A binder to this site on the archaeal protein ArsC faces a mixed chemical surface. The site consists mostly of loops, where aliphatic and aromatic side chains lie among lysines and polar backbone groups. Covering the nonpolar parts also displaces water from their polar neighbours, which is costly unless the binder supplies new partners.

Target sequence: MKIIFICKYNAFRSRVAEEYFKKINKNKKIEVISRGFIMGGNSDQEQRKISQELLGINIAKRKPLPIKISELKEADLIVVVANDIPKIMFNYALAPLYRKLLIWKIKDEQKRNKSNINKIVLSIKERVENLNETLERT

The starting design is a 75-residue minibinder that meets the target with two helices: MTLEEQLEIVEKKRKDAFELLFEKQNAAAKKYDGLDGGEKKAYRKEREKVFNDKVKELKKLNKEIIELREKIAAQ

This is the structural model for those sequences.
């Protein structure tokens, strides 16, 4: 089973989702990656620090990567970890991508607000835990 | 031109617009890596505008497809 986590820049939100899912997941048949729509810089120092402190993950161990259409087609589940990507971006053939689309409306934090970064990391933690638990039951 | 022929043309436009978006990301990633810090910030803003414009294009094409399908169903 292949899961792709997507946010706008692949620097923070989708990186947290990918790394935390990998950390807690016990099923080796589930493969996860993360990608972005827009090339941006690497994660901010506060994003990295808080992600490590709260979840024990390193979101900066690789740089952001752009989406390839082949990866969207190969994925069994597409998880959007963003409130700033319209659903229409996944309308490739009207139906197939929508059927495997899950949207977590997580807003970004670009201004190093520690409280907002904490909230984002904890929200992604909860959603990743719920997703991993759901996939174990099926 | 029949409604069915018009629909095929618009569906191809949407497919091509969608695929072109993703085909250009690798070139954009290489360009980004060659920029300095100030240039990276400006390029990111430019790419965000391109992204928003693409969203508008896809919404327009999707609306046209829905309207054509409704007309065909009403024949």
């Amino acid at each position: 089973m292949k899961i792709i986590f997507i946010c706008k820049y692949n620097a923070f939100r989708s990186r947290v989702a990918e790394e935390y899912f990998k950390k807690i997941n016990k099923n080796k048949k589930i493969e996860v990656i993360s990608r972005g729509f827009i090339m941006g810089g690497n994660s901010d120092q506060e994003q990295r620090k808080i992600s490590q402190e709260l979840l024990g993950i390193n979101i900066a161990k690789r740089k952001p990567l752009p989406i390839k259409i082949s990866e969207l087609k190969e994925a069994d589940l597409i998880v959007v970890v963003a409130n700033d990507i319209p659903k229409i971006m996944f309308n490739y053939a009207l139906a197939p991508l929508y059927r495997k689309l899950l949207i977590w409306k997580i807003k970004d934090e670009q201004k190093r607000n520690k409280s907002n970064i904490n909230k984002i990391v904890l929200s992604i933690k909860e959603r990743v835990e719920n997703l991993n638990e759901t996939l174990e039951r099926t | 031109m029949t409604l069915e022929e018009q629909l095929e043309i618009v569906e191809k436009k949407r497919k091509d617009a969608f695929e072109l978006l993703f085909e250009k990301q690798n070139a954009a990633a290489k360009k980004y890596d060659g920029l300095d810090g100030g240039e990276k910030k400006a390029y990111r803003k430019e790419r965000e505008k391109v992204f928003n414009d693409k969203v508008k294009e896809l919404k327009k094409l999707n609306k046209e497809i829905i309207e054509l399908r409704e007309k065909i169903a009403a024949q």

All structures and binding effects described here are predicted by computation, and none has been measured. Each mutant carries substitutions in the binder and is compared with the baseline, the best design up to that point.

## Mutant 1: Q25Y

Binder Q25, in helix 1, hydrogen-bonds to the backbone of target F37. If Q25Y is applied, binding is predicted to go down, so the starting design remains the baseline. Tyrosine rests against F37 without that bond, and binder R44 loses its hydrogen bond to target Q110. The rigid ring may be too bulky this close to the target backbone.

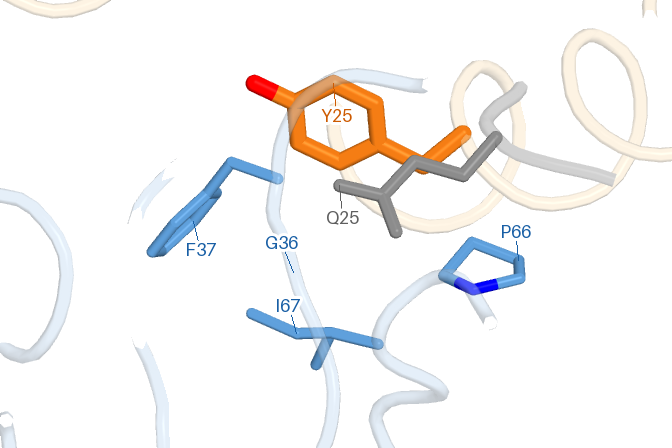
Q25Y near target F37, P66 and I67, with the old side chain in gray, the new one in orange and target residues in blue. Only one of the repeated predictions is pictured each time, with dashes for its possible hydrogen bonds; the text counts only contacts that most of the models share.

## Mutant 2: Y32M

Y32, in binder helix 1, covers target M39, G40 and G41 and hydrogen-bonds to the glycine backbones. In the Y32M variant, predicted recognition of the target is intact. Methionine only grazes M39 and G40, suggesting that the tyrosine's bonds add little net stability. A neutral mutant like this one does not replace the baseline.

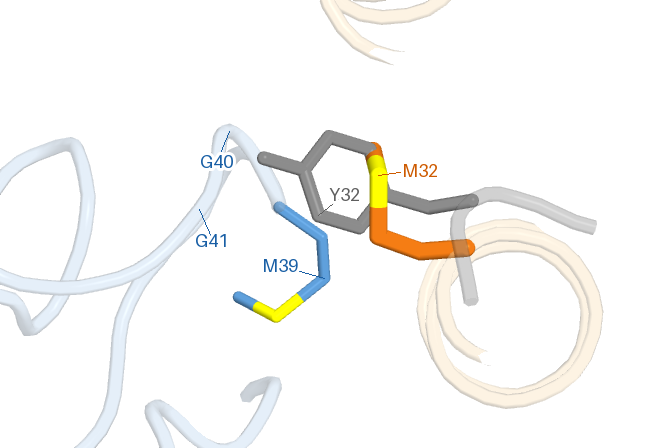
Y32M beside target M39, G40 and G41.

## Mutant 3: F51R

From binder helix 2, F51 contacts target K8, F37, I38, P86 and M89. The expected effect of F51R on affinity is strongly detrimental, and it is dropped. The complex cannot be modelled reliably, but a plausible cause is the cost of burying a charge in a largely hydrophobic patch beside a lysine.

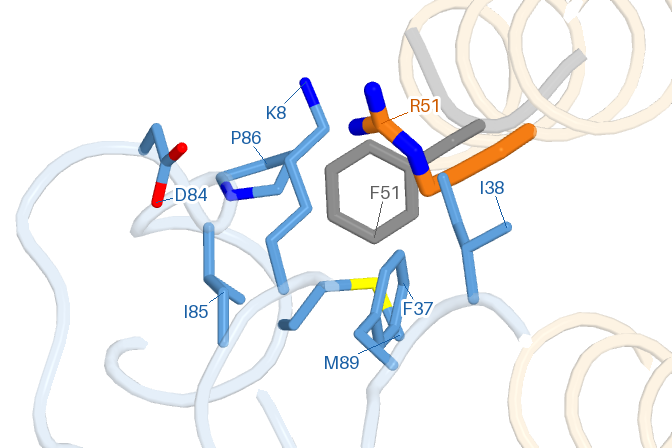
F51R among target K8, F37, I38, P86 and M89.

## Mutant 4: F18N

Binder F18, in helix 1, lies against target I69, M89, F90 and Y92. In the modelled complex, F18N is an affinity-neutral change. Asparagine makes only faint contact with target M89, N91 and Y92. The contacts do not explain why losing the ring costs so little.

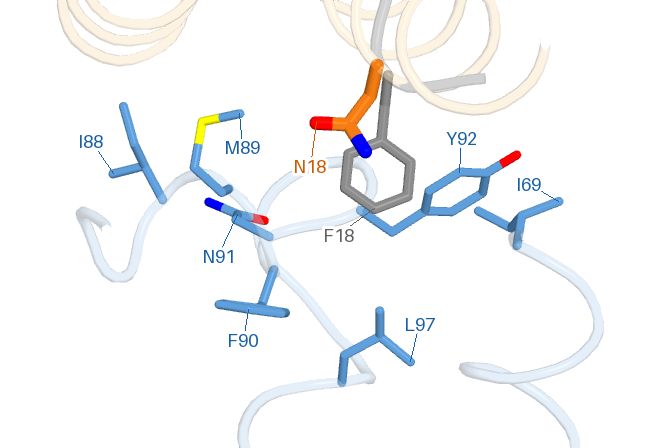
F18N with target I69, M89, F90, N91 and Y92.

## Mutant 5: Q25R and V55W

Binder Q25 bonds to the target F37 backbone, while V55 in helix 2 touches target P86 and M89. If Q25R and V55W are applied together, predicted binding falls sharply, and neither is kept. No dependable structure emerges. Both larger side chains could crowd the interface, but their effects cannot be separated.

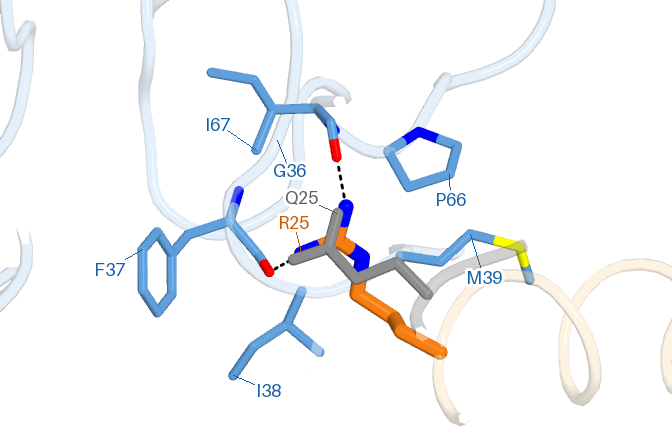
Q25R near target F37, I38, M39 and P66.

## Mutant 6: E48D

E48, in binder helix 2, forms a salt bridge with target K8, hydrogen-bonds to target Y9 and packs against Y9 and I38. In the E48D variant, predicted recognition is poorer, and the baseline stands. Aspartate keeps only the hydrogen bond, and among other shifts binder Q25 loses its backbone bond. The shorter side chain probably lacks the reach to pack here.

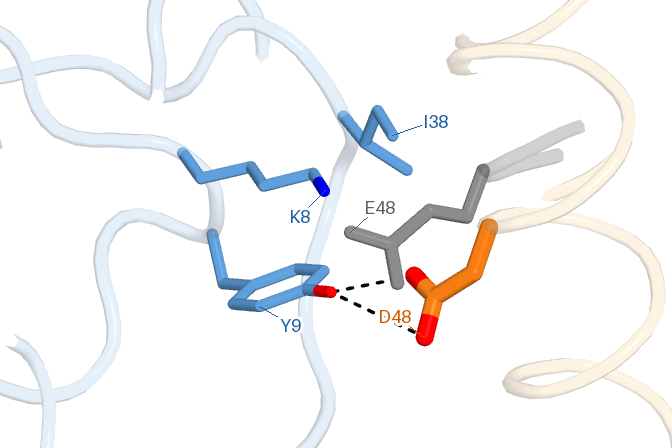
E48D beside target K8, Y9 and I38.

## Mutant 7: D33E

Binder D33, in helix 1, forms a salt bridge with target K63. No appreciable effect on affinity is expected from D33E. Glutamate preserves the bridge, presumably because the flexible lysine accommodates the extra methylene.

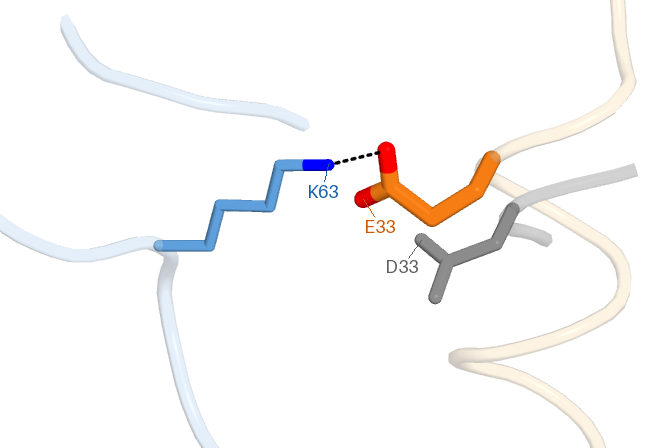
D33E opposite target K63.

## Mutant 8: E19R

E19, in binder helix 1, touches target I69 and Y92 and hydrogen-bonds to the latter. For the bound complex, E19R is computed to be affinity-neutral. Arginine finds no lasting partner, so the glutamate's contacts appear dispensable.

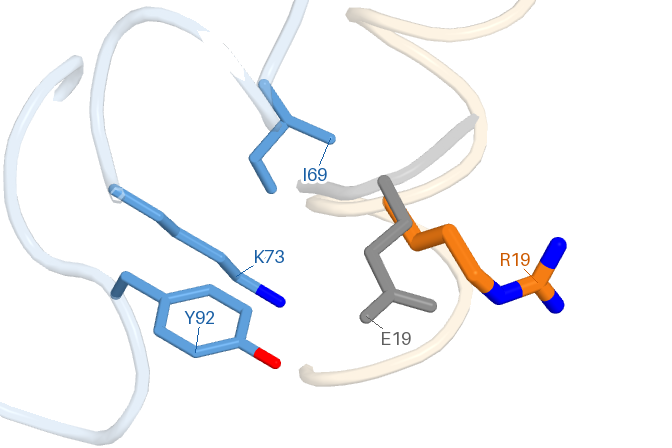
E19R with target I69, K73 and Y92.

## Mutant 9: N62H

Binder N62, in helix 2, rests on target I88 and hydrogen-bonds to target N91. If N62H is applied, binding is predicted to stay flat. Histidine retains the I88 contact without the bond, which may be worth little more than a bond to water.

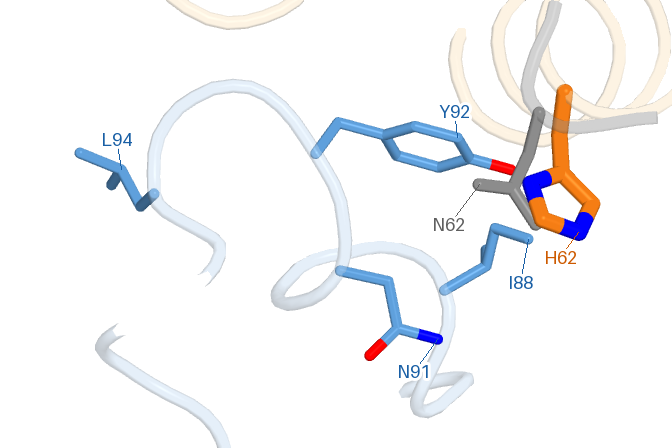
N62H near target I88, N91, Y92 and L94.

## Mutant 10: F18L and N62I

Binder F18 meets target I69, M89, F90 and Y92, and binder N62 meets target I88 and N91. With F18L and N62I together, modelled recognition is essentially unchanged. Leucine holds only M89 and isoleucine only I88. Binder Q25 gains contact with target I38 and a bond to the M39 backbone, which may offset the losses.

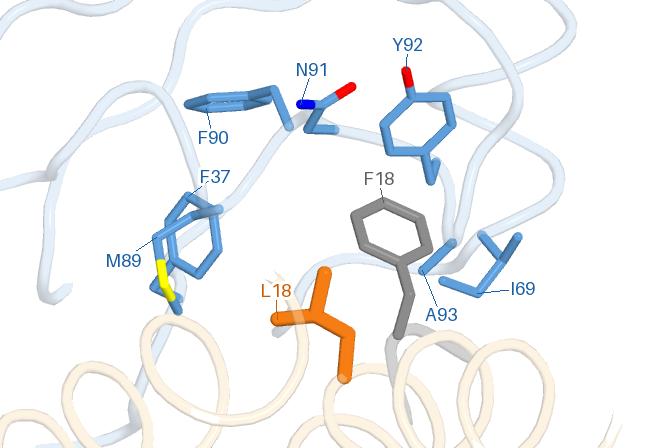
F18L among target I69, M89, F90 and Y92.

## Mutant 11: Y32L

Binder Y32 lies along the target loop from M39 to G41, bonding to its backbone. The predicted effect of Y32L on affinity is negligible. Leucine contacts M39 alone. As with methionine, the result suggests that neither the ring nor its hydroxyl is essential.

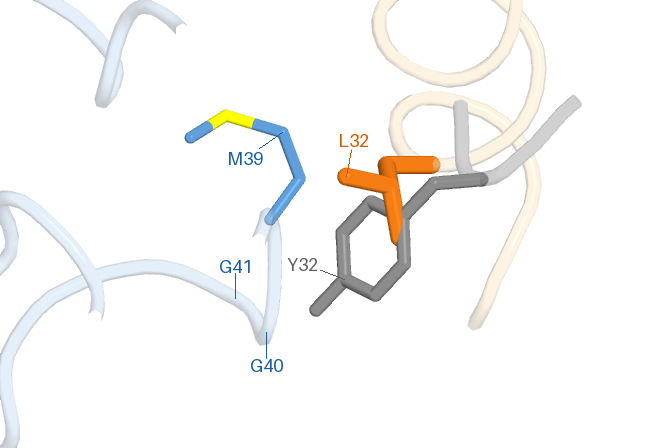
Y32L against target M39, G40 and G41.

## Mutant 12: D33L and R69K

Binder D33 pairs with target K63, while R69 in helix 2 just brushes target L94. In the complex, D33L with R69K is predicted to be affinity-neutral. Leucine only skims target M39 and K63, and the new lysine has no persistent contact. The lost salt bridge probably contributes little, as is common for solvated ion pairs.

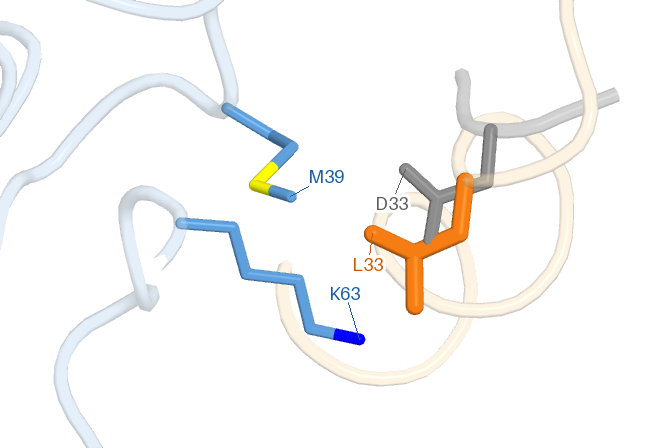
D33L near target M39 and K63.

## Mutant 13: K59R

K59, in binder helix 2, leans on target I88. If K59R is applied, binding is expected to hold level. Arginine trades I88 for a marginal contact with target P86. Binder N26 and R47 pick up target P66 and I38, respectively, while binder F22 and Y32 lose contacts, so the changes may cancel.

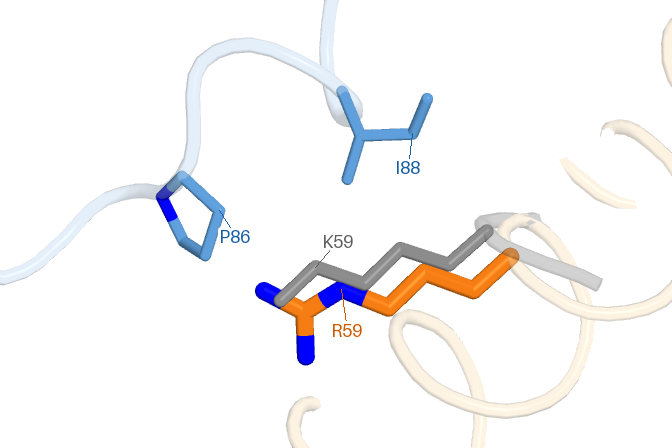
K59R beside target P86 and I88.

## Mutant 14: Q25L

The amide of binder Q25 bonds to the target F37 backbone. In the Q25L variant, predicted recognition is preserved. Leucine cannot form that bond but packs against target F37 and P66. This suggests that packing can replace the bond, and that the penalty for tyrosine involves its size or shape.

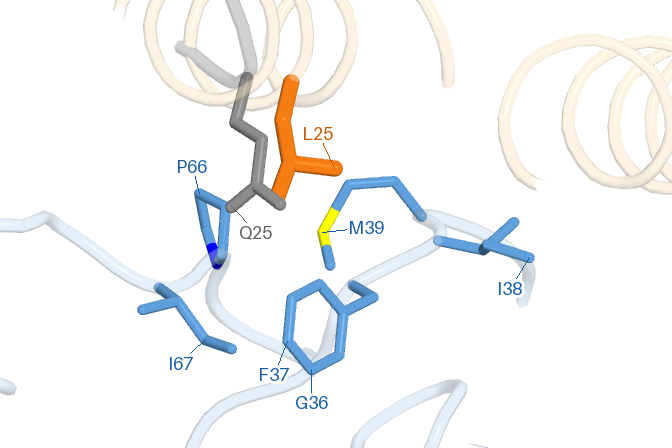
Q25L with target F37, I38, M39 and P66.

## Mutant 15: F18I and F51W

Binder F18 contacts target I69, M89, F90 and Y92, and binder F51 occupies the patch around target F37, I38 and P86. No net effect on affinity is expected from F18I with F51W. Isoleucine keeps only Y92, whereas tryptophan retains all the partners of F51 and adds target I85. The patch seems to accept a larger aromatic group, although opposing effects could be hidden in the pair.

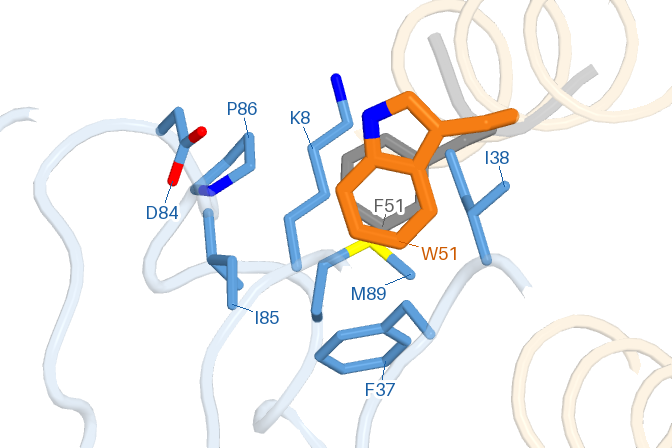
F51W among target K8, F37, I38, I85, P86 and M89.

## Mutant 16: F22M

F22, in binder helix 1, sits against target F37, I67, I69 and L72. For the modelled complex, F22M is an affinity-neutral change. Methionine keeps F37 and I67, and binder F18 takes up the L72 contact. A flexible hydrophobic side chain apparently suffices.

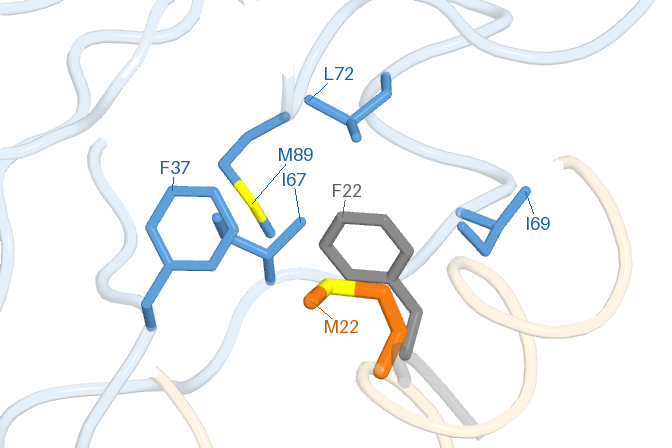
F22M with target F37, I67, I69 and L72.

## Mutant 17: R14F and F18Y

In binder helix 1, R14 hydrogen-bonds to target N91, and F18, a turn away, contacts target I69, M89, F90 and Y92. If R14F and F18Y are applied, binding is predicted to go up, and this mutant becomes the baseline.

F14 packs against target I88 and L94. Y18 keeps I69, M89 and Y92 and adds a hydrogen bond to the M89 backbone. The gain may come from the new nonpolar burial, the backbone bond or both, since neither substitution is tested alone.

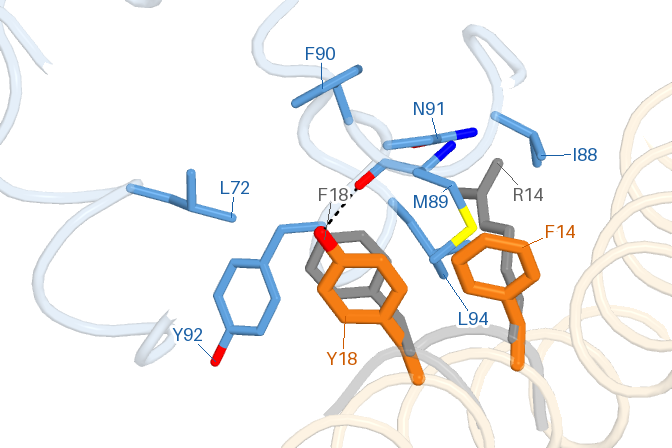
R14F and F18Y near target I88, M89, N91, Y92 and L94.

## Mutant 18: E48R

In the new baseline, binder E48 hydrogen-bonds to target Y9 and touches target I38, with no salt bridge to target K8. In the E48R variant, predicted recognition is better, and the substitution joins R14F and F18Y in the baseline.

Arginine lies against both Y9 and I38, and binder Y32 and R44 gain contacts with target M39 and G41, respectively. Taken with E48D, this suggests that reach and packing matter more here than negative charge.

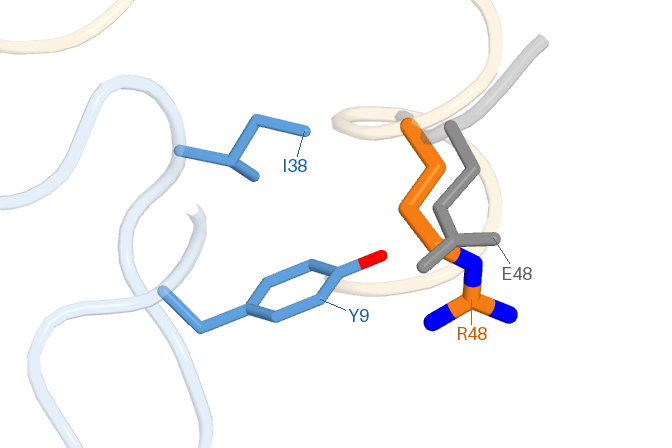
E48R beside target Y9 and I38.

## Mutant 19: R47M

R47, in binder helix 2, makes only glancing contact with target I38. The computed effect of R47M on affinity is beneficial, and it is carried forward. Methionine settles against target M39. Binder Q25 gains a bond to the M39 backbone and contacts with target I38 and P66, while losses include a salt bridge between binder E19 and target K73. An uncharged, flexible chain probably suits this nonpolar stretch of loop better than arginine does.

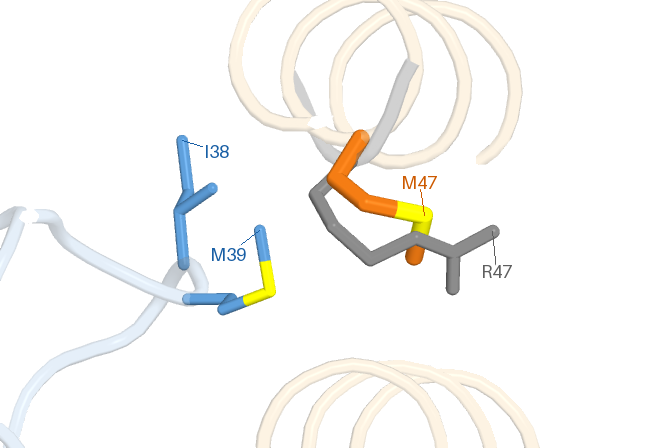
R47M next to target I38 and M39.

## Final design and preferences of the site

The best design combines R14F, F18Y, R47M and E48R, and is predicted to bind far better than the starting design.

Final sequence: MTLEEQLEIVEKKFKDAYELLFEKQNAAAKKYDGLDGGEKKAYRKEMRKVFNDKVKELKKLNKEIIELREKIAAQ

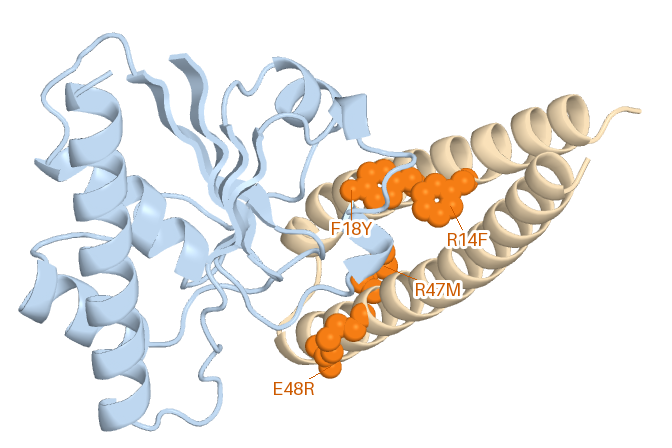
The whole final complex, with the target in pale blue, the binder in pale orange and the side chains introduced by R14F, F18Y, R47M and E48R as orange spheres.

The final interface is modelled with confidence. On helix 1, F14 covers target I88, N91, A93 and L94, while Y18 packs among target I69, M89, L94 and L97 and hydrogen-bonds to target Y98 and the M89 backbone. Binder F22 meets target F37, I67 and I69. On helix 2, F51 spans target F37, I38, P86 and M89, with binder M47 on target M39 and binder R48 on target Y9.

The predictions favor an aromatic residue at binder position 51, phenylalanine and tyrosine together at 14 and 18, a flexible nonpolar chain at 47, and a chain at 48 long enough to pack against target Y9. Position 22 accepts phenylalanine or methionine, and position 25 glutamine or leucine. The substitutions tried at 19, 32, 33, 59, 62 and 69 make little predicted difference, even where hydrogen bonds or a salt bridge disappear. The changes to avoid, by these predictions, are arginine at 51, a short aspartate at 48, tyrosine at 25, and the combination of arginine at 25 with tryptophan at 55.